Substitutions in a nanobody designed against a bacterial DUF1993 protein

The target was a bacterial DUF1993 domain-containing protein, with this sequence: MLYDLTAVQFSKMLKNLSLILEKGEVFANLKKVDMVVLLNSRLAPDQFNLIRQIQIACDTAKIGVARLTGNLETVPKHDDTETTLPELQARITSVIEYLAQFTEADFAAAATIHVSQPRWEGKYLTGYEFAIEHAIPNLYFHITTAYAILRHNGVDIGKKDYLGPMPYKS

The starting binder was a nanobody of 118 residues: QVQLQESGGGLVQAGGSLRLSCTTSGFTSDILAMSWFRQAPGEEREFVGRIFWLSGSTRYADSVKGRFTISRDNAKNTFYLQMNSLKTEDTAVYYCAARESRTFRDYWGQGTQVTVSS

Here is the predicted structure of the unmutated complex.
């Protein structure tokens, strides 16, 4: 259950984000605008820009799965130094590949594992509560915000780009 | 339907080399990673190495680092395991596996025997 909702679904949503960013680059080229201008765009003065939205989406997926599987000590490090689209795409790819290493068996204790952080002062969430209350909605928030920054700037994207291909059955 | 087929196994003397191939067909979604595993009699299946399709990056088990290399030929839907400096401990059935992007489902080949004689 949590394996499909997190590792698998987060990987799909990050791939969708990558394709949305490619469309952003096509748009920038058509408008003769440097892609870096779009990357530094934001919806409001007190909200994170596109670069930061992408970085946080990547971290939410990566660290979320690491916490649910008890692997936080071995999670790959990212330094938040990206300034270009190729660097951001490389980060997205690295997180997708990290998630792809997990199996359903790695999630056997995920629903009941205790998730905690130093700022919680000894308090914890179960892995199920952490996934539902924090990791899942937080990932979608940042990917949606990244989508919204690009859409607001006129990039030709819509709900189908955000949702990506559907696994229809016959 | 999805199929993976290993080939290139056989008998080789210690210190020698062997190249395994894994040919893929029937995939309707992108492949995220292609992996080699091995299993000696009475032992659990052991990871050997992996290539990630998007980045081309590779990872190897410590027991084979520096001796084994994974490569791919996208034009032939084939990836390879080059095994150099073989040891008797490398004797096993070698399996290739592919993880598809949409569901993270793993597809496995039937395996090919590698026997390293002293």
């Amino acid at each position: 259950m949590l394996y499909d909702l997190t590792a698998v679904q987060f990987s799909k949503m990050l791939k969708n984000l990558s394709l949305i960013l490619e469309k952003g680059e096509v748009f920038a080229n058509l408008k003769k605008v440097d892609m870096v201008v779009l990357l530094n765009s934001r919806l409001a003065p007190d909200q994170f820009n596109l670069i930061r939205q992408i970085q946080i989406a990547c971290d939410t997926a990566k660290i979320g799965v690491a916490r649910l599987t008890g692997n936080l000590e071995t999670v790959p490090k990212h330094d938040d130094t990206e300034t270009t689209l190729p660097e951001l795409q490389a980060r997205i790819t690295s997180v997708i590949e990290y998630l792809a290493q997990f199996t359903e068996a790695d999630f056997a204790a995920a629903a009941t594992i205790h998730v905690s952080q130093p700022r919680w002062e000894g308090k914890y969430l179960t892995g199920y509560e952490f996934a539902i209350e924090h990791a899942i909605p937080n990932l979608y928030f940042h990917i949606t915000t990244a989508y919204a920054i690009l859409r607001h700037n006129g990039v030709d994207i819509g709900k189908k780009d955000y949702l990506g291909p559907m696994p229809y059955k016959s | 339907q999805v199929q993976l087929q290993e080939s290139g196994g056989g008998l080789v003397q210690a210190g020698g080399s062997l190249r395994l191939s894994c040919t893929t067909s029937g995939f309707t979604s992108d492949i995220l990673a292609m992996s080699w595993f091995r299993q000696a009699p009475g032992e659990e299946r052991e990871f050997v190495g992996r290539i990630f399709w998007l980045s081309g990056s590779t990872r190897y088990a410590d027991s084979v680092k520096g001796r084994f290399t994974i490569s791919r030929d996208n034009a032939k839907n084939t990836f390879y395991l080059q095994m150099n400096s073989l040891k008797t401990e490398d004797t096993a059935v070698y399996y290739c596996a592919a993880r598809e992007s949409r569901t993270f489902r793993d597809y496995w080949g039937q395996g090919t025997q590698v026997t390293v004689s002293s």

The site was a helical surface of the target. With residues numbered sequentially along each chain, the binder's Phe104 in CDR3 lay against target Tyr3, Ala7, Val8, Ser11, Leu99 and Ala100. Binder Leu32 in CDR1 and Arg99 in CDR3 also reached Ala100, while CDR2 faced target Thr93, Glu97 and Gln101. All structures and binding outcomes described here were predicted by computer, not measured.

The first candidate changed Arg105 to Glu, at a CDR3 position with no lasting target contact. It ranked worse than the starting design, and no reliable binding pose emerged. Direct contacts did not explain the loss, although reversing the charge may have disturbed the loop.

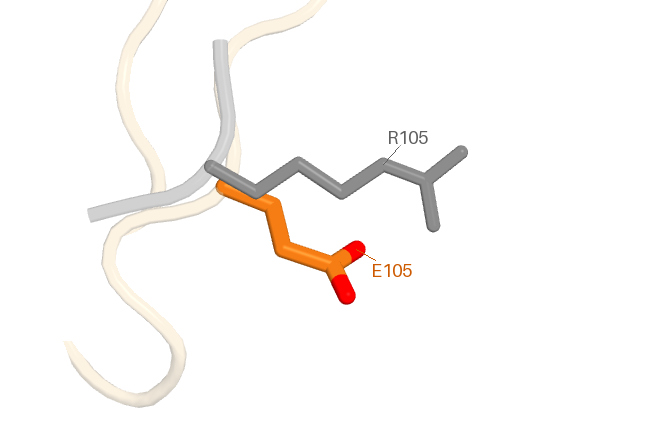
Arg105 to Glu is overlaid on the earlier pose, with the old side chain gray, the new one orange, and no target residue (blue in other close-ups) near enough to draw. Throughout, dashed lines are the polar contacts of just the one model drawn; the text goes by what most predictions agree on, which may be fewer bonds.

The next substitution was Arg99 to Lys in CDR3, where the arginine hydrogen-bonded to the backbone of target Ala100 and Phe102. Predicted affinity rose, and this became the working design, the basis for further candidates. Lys99 rested against Ala100 without those bonds, and binder Leu32 gained contact with target Ile96. The smaller cationic group may have let the surfaces settle together more closely.

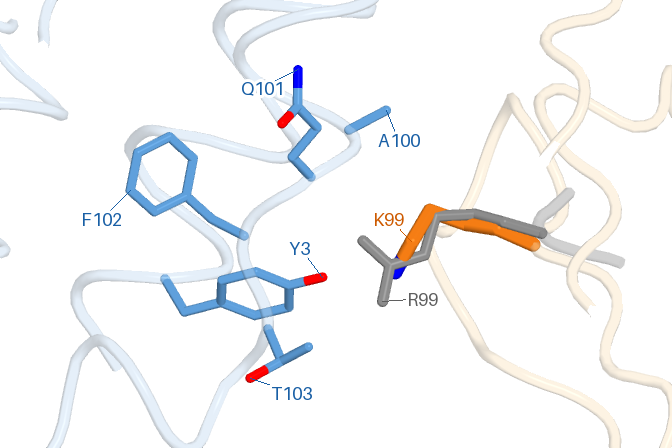
Arg99 to Lys is shown with target Tyr3 and Ala100 through Thr103.

In CDR2, Arg59 to Tyr replaced a side chain that hydrogen-bonded to target Gln101. The candidate ranked about level with the working design and was not kept. Tyrosine only grazed Gln101, suggesting that the hydrogen bond contributed little.

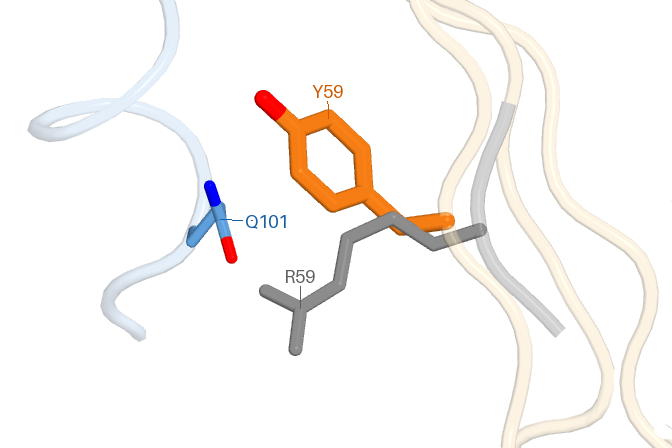
Arg59 to Tyr is shown beside target Gln101.

Arg59 to Gly was then paired with Phe104 to Leu. The arginine bonded to target Gln101, and the phenylalanine lay against target Val8, Ser11, Leu99 and Ala100. The pair underperformed in silico. Leu104 touched Val8, Ser11 and target Lys12 but no longer Leu99 or Ala100. Binder Lys99 also lost Ala100, while binder Arg50 met Gln101. Leucine may have been too small to bridge the helices, although the glycine could also have contributed.

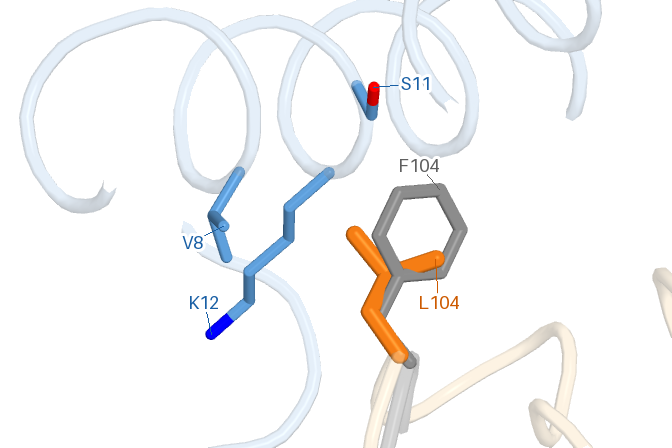
Phe104 to Leu is shown with target Val8, Ser11 and Lys12, with the old binder overlaid on the new pose.

Another candidate combined Ser55 to Ile with Arg59 to Gly, both in CDR2. Ser55 hydrogen-bonded to target Glu97 through its backbone and side chain, and Arg59 bonded to Gln101. Predicted affinity fell sharply, and the binder could not be placed with confidence. Loss of the serine hydroxyl was a plausible cause, but neither substitution was tested alone.

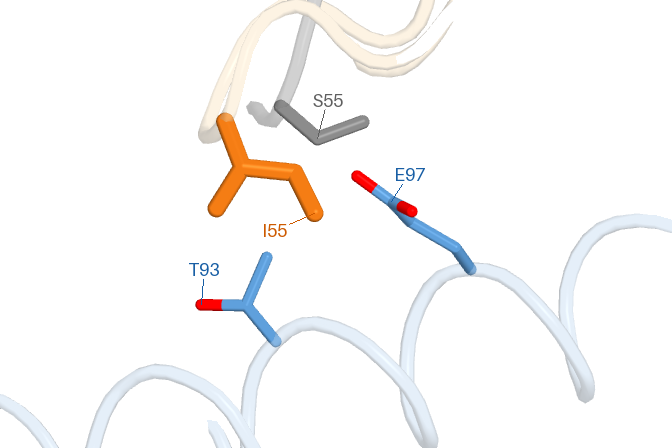
Ser55 to Ile is shown with target Thr93 and Glu97.

Phe104 to Tyr added a hydroxyl to the ring seated among target Val8, Ser11, Leu99 and Ala100. This candidate ranked far worse and yielded no dependable pose. The largely nonpolar patch probably offered the hydroxyl neither room nor a suitable partner to offset the cost of burial.

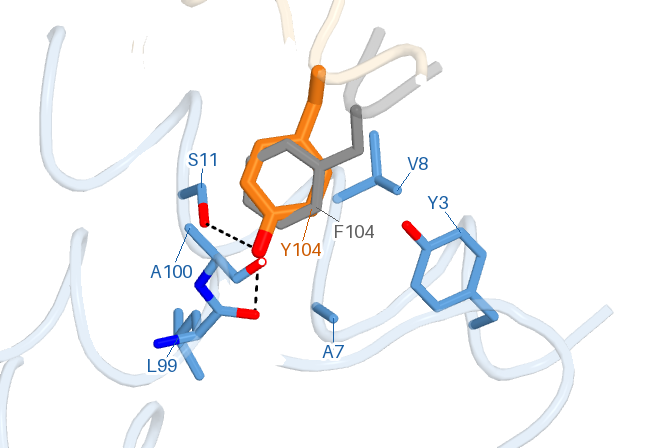
Phe104 to Tyr is shown among target Tyr3, Ala7, Val8, Ser11, Leu99 and Ala100.

Lys99 to Ile altered the CDR3 residue resting on target Ala100. The result was expected to be a much weaker binder, and its placement was uncertain. Arginine and lysine are both long, flexible and positively charged, so a short, branched hydrocarbon may have lacked the reach or polarity needed here.

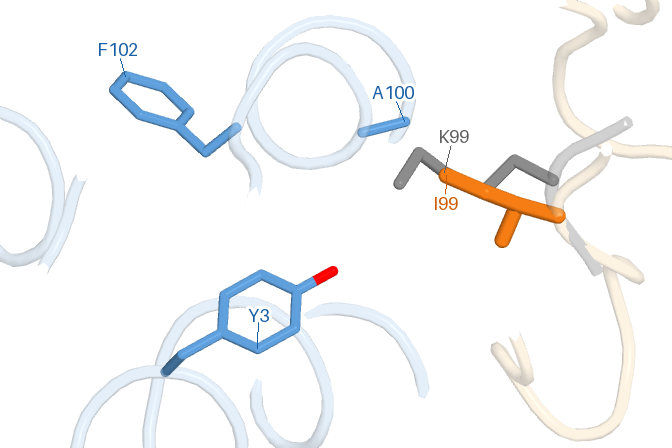
Lys99 to Ile is shown with target Tyr3, Ala100 and Phe102.

Leu54 to Phe and Ser57 to Ile were made together in CDR2, where the leucine contacted target Thr93 and the serine brushed target Glu97. Predicted affinity was essentially unchanged, and neither was retained. Phe54 preserved the Thr93 contact, while Ile57 made no persistent contact. Both positions appeared to tolerate extra bulk without profiting from it.

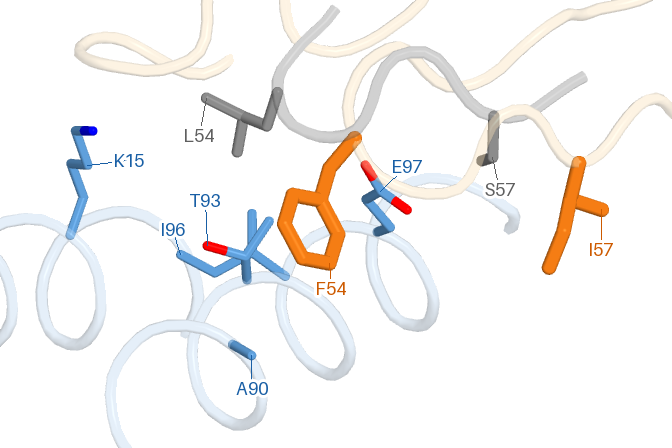
Leu54 to Phe and Ser57 to Ile are shown with target Lys15, Ala90, Thr93, Ile96 and Glu97.

Ser57 to Pro changed the same serine at the fringe of target Glu97. Predicted affinity decreased greatly, with no convincing pose. Because isoleucine had been tolerated, losing the serine's light contact was an unlikely explanation. Proline restricts the backbone and lacks an amide hydrogen, so it may have distorted CDR2.

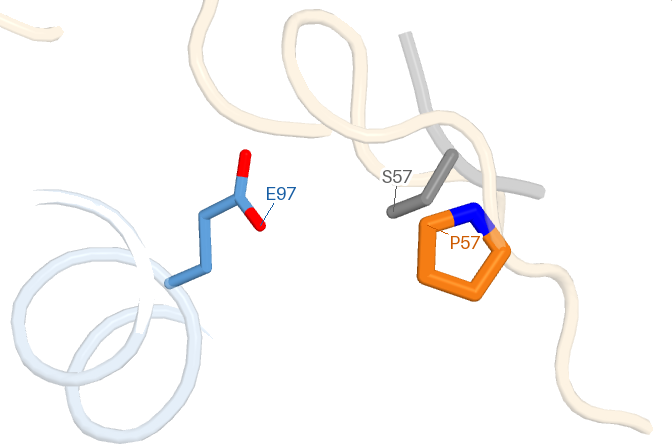
Ser57 to Pro is shown near target Glu97.

The next candidate carried Ser29 to Asp in CDR1 and Arg102 to Tyr in CDR3. Neither original residue consistently touched the target. It ranked far better and became the working design. Tyr102 lay against target Lys12, Lys15 and Pro165, while Asp29 stayed off the interface. Target Lys15 also gained a salt bridge to binder Asp30 and a hydrogen bond to binder Ser101, although binder Phe52 lost contact with Gln101.

An aromatic ring can lie along the hydrocarbon portions of lysine and proline, and both substitutions made the binder less positive, which probably eased its approach to the lysines. The new contacts pointed toward Tyr102, but the two effects were not separated.

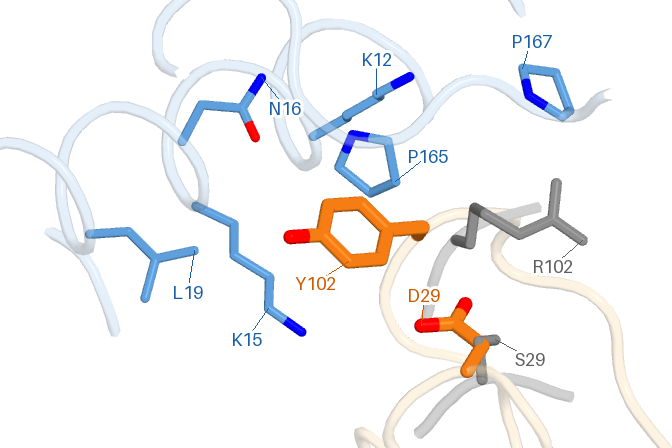
Arg102 to Tyr and Ser29 to Asp are shown with target Lys12, Lys15, Asn16, Leu19, Pro165 and Pro167.

Trp53 to Val reduced the size of a CDR2 residue that had no stable target contact. The candidate outperformed the working design in silico and replaced it. Valine made no such contact either, so the interface offered no direct explanation. An effect on loop shape was one possibility.

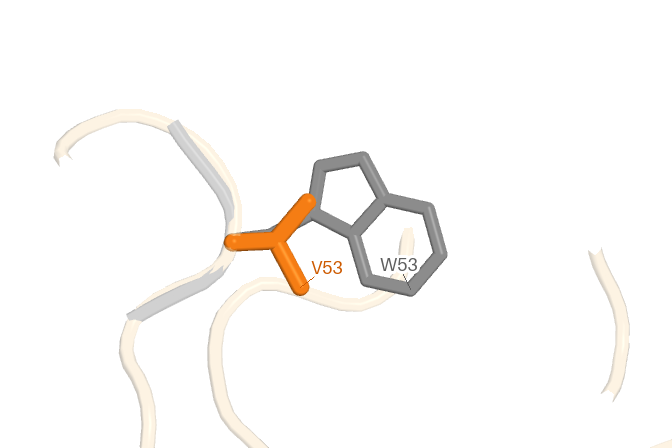
Trp53 to Val is shown with no target residue near enough to draw.

Met34 to Leu in CDR1 was combined with Leu54 to Glu in CDR2. The methionine lay off the interface, and the leucine now only skimmed target Thr93. The ranking hardly moved, and the working design was retained. Leu34 remained out of contact, Glu54 lay against Thr93, and binder Leu32 touched Ala100, but binder Ser101 lost its hydrogen bond to Lys15. These gains and losses may have offset one another.

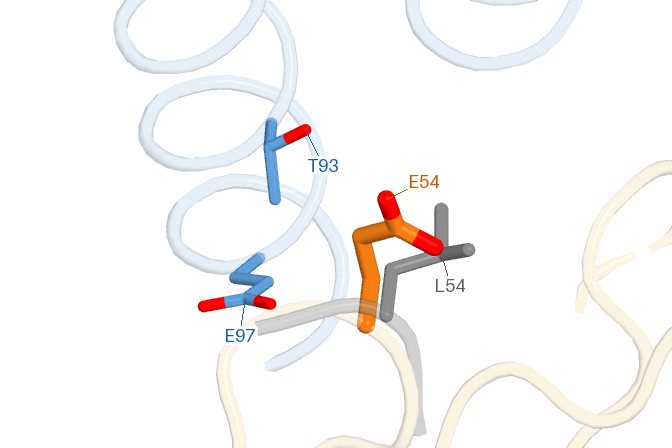
Leu54 to Glu is shown with target Thr93 and Glu97.

Ser57 to Asn revisited the binder's marginal contact with target Glu97. Predicted affinity held steady, and the serine was kept. Asparagine touched Glu97 just as lightly, consistent with a position where backbone geometry mattered more than the side chain.

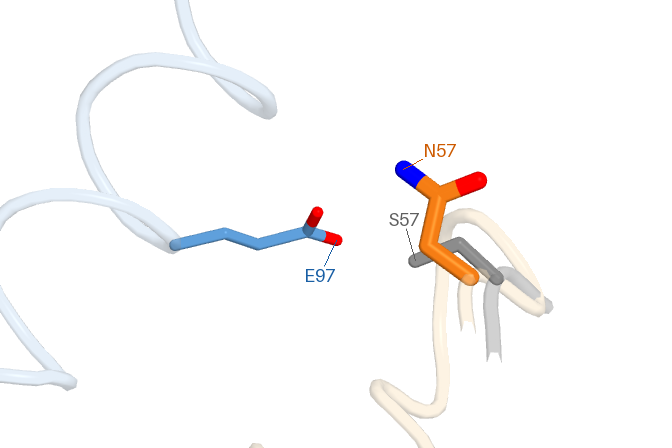
Ser57 to Asn is shown beside target Glu97.

Ser55 to Asn replaced the CDR2 hydroxyl that hydrogen-bonded to target Glu97. This candidate underperformed by a wide margin in silico. Asn55 nevertheless bonded to Glu97, and binder Leu54 gained firmer contact with Thr93, so the contacts did not account for the loss. Together with the earlier isoleucine candidate, the result suggested that position 55 needed a small residue.

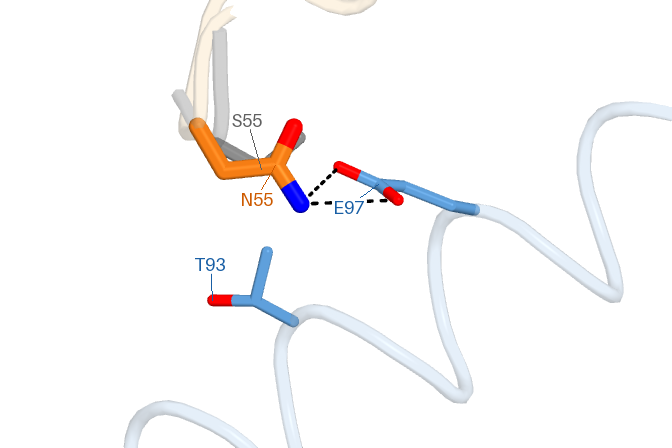
Ser55 to Asn is shown with target Thr93 and Glu97.

Ser57 to Asn was also paired with Glu100 to Arg in CDR3. The serine grazed target Glu97, and the binder's glutamate had no regular target partner. Predicted affinity fell. Asn57 still grazed Glu97 and Arg100 found no partner, but binder Asp30 and Ser101 both lost their interactions with target Lys15. Since Asn57 alone had been neutral, Arg100 was the likely cause, perhaps because its positive charge repelled the lysine or shifted CDR3.

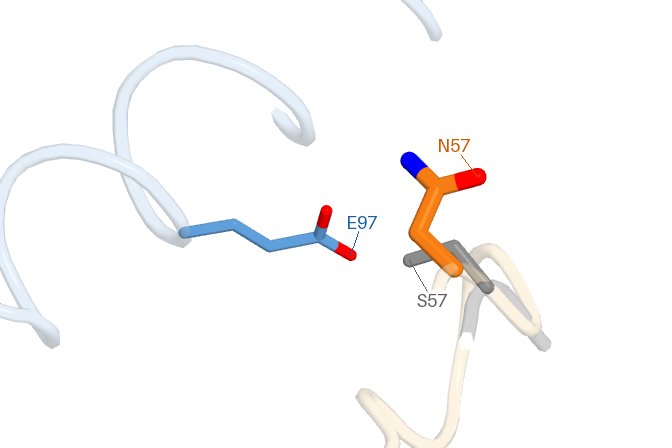
Ser57 to Asn in the paired candidate is shown beside target Glu97.

The best design overall carried Ser29 to Asp, Trp53 to Val, Arg99 to Lys and Arg102 to Tyr. It ranked far better than the starting design, and its interface was predicted with moderate confidence.

Its sequence was: QVQLQESGGGLVQAGGSLRLSCTTSGFTDDILAMSWFRQAPGEEREFVGRIFVLSGSTRYADSVKGRFTISRDNAKNTFYLQMNSLKTEDTAVYYCAAKESYTFRDYWGQGTQVTVSS

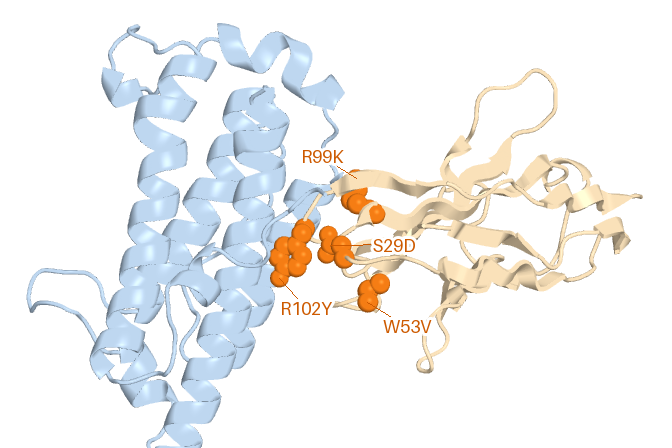
The final complex is shown with the target pale blue, the binder pale orange and the substituted side chains as orange spheres.

The predictions favored a binder with two aromatic residues in CDR3: Phe104 on the patch formed by target Ala7, Val8, Ser11, Leu99 and Ala100, and Tyr102 against target Lys12, Lys15 and Pro165. The binder's acidic Asp30 and polar Ser101 supplied further partners for Lys15. Along the other helix, the favored arrangement placed a flexible Lys99 on target Ala100, a hydrophobic Leu32 on target Ile96, and both the Phe52 ring and a small, hydrogen-bonding Ser55 at target Glu97.

Binder positions 54, 57 and 59 accepted some variation with no predicted gain. The predictions argued against tyrosine at 104, isoleucine at 99, a larger residue at 55, proline at 57, and charge reversal at 100 or 105. Leucine at 104 and glycine at 59 were also suspect, although each was tested only in combination.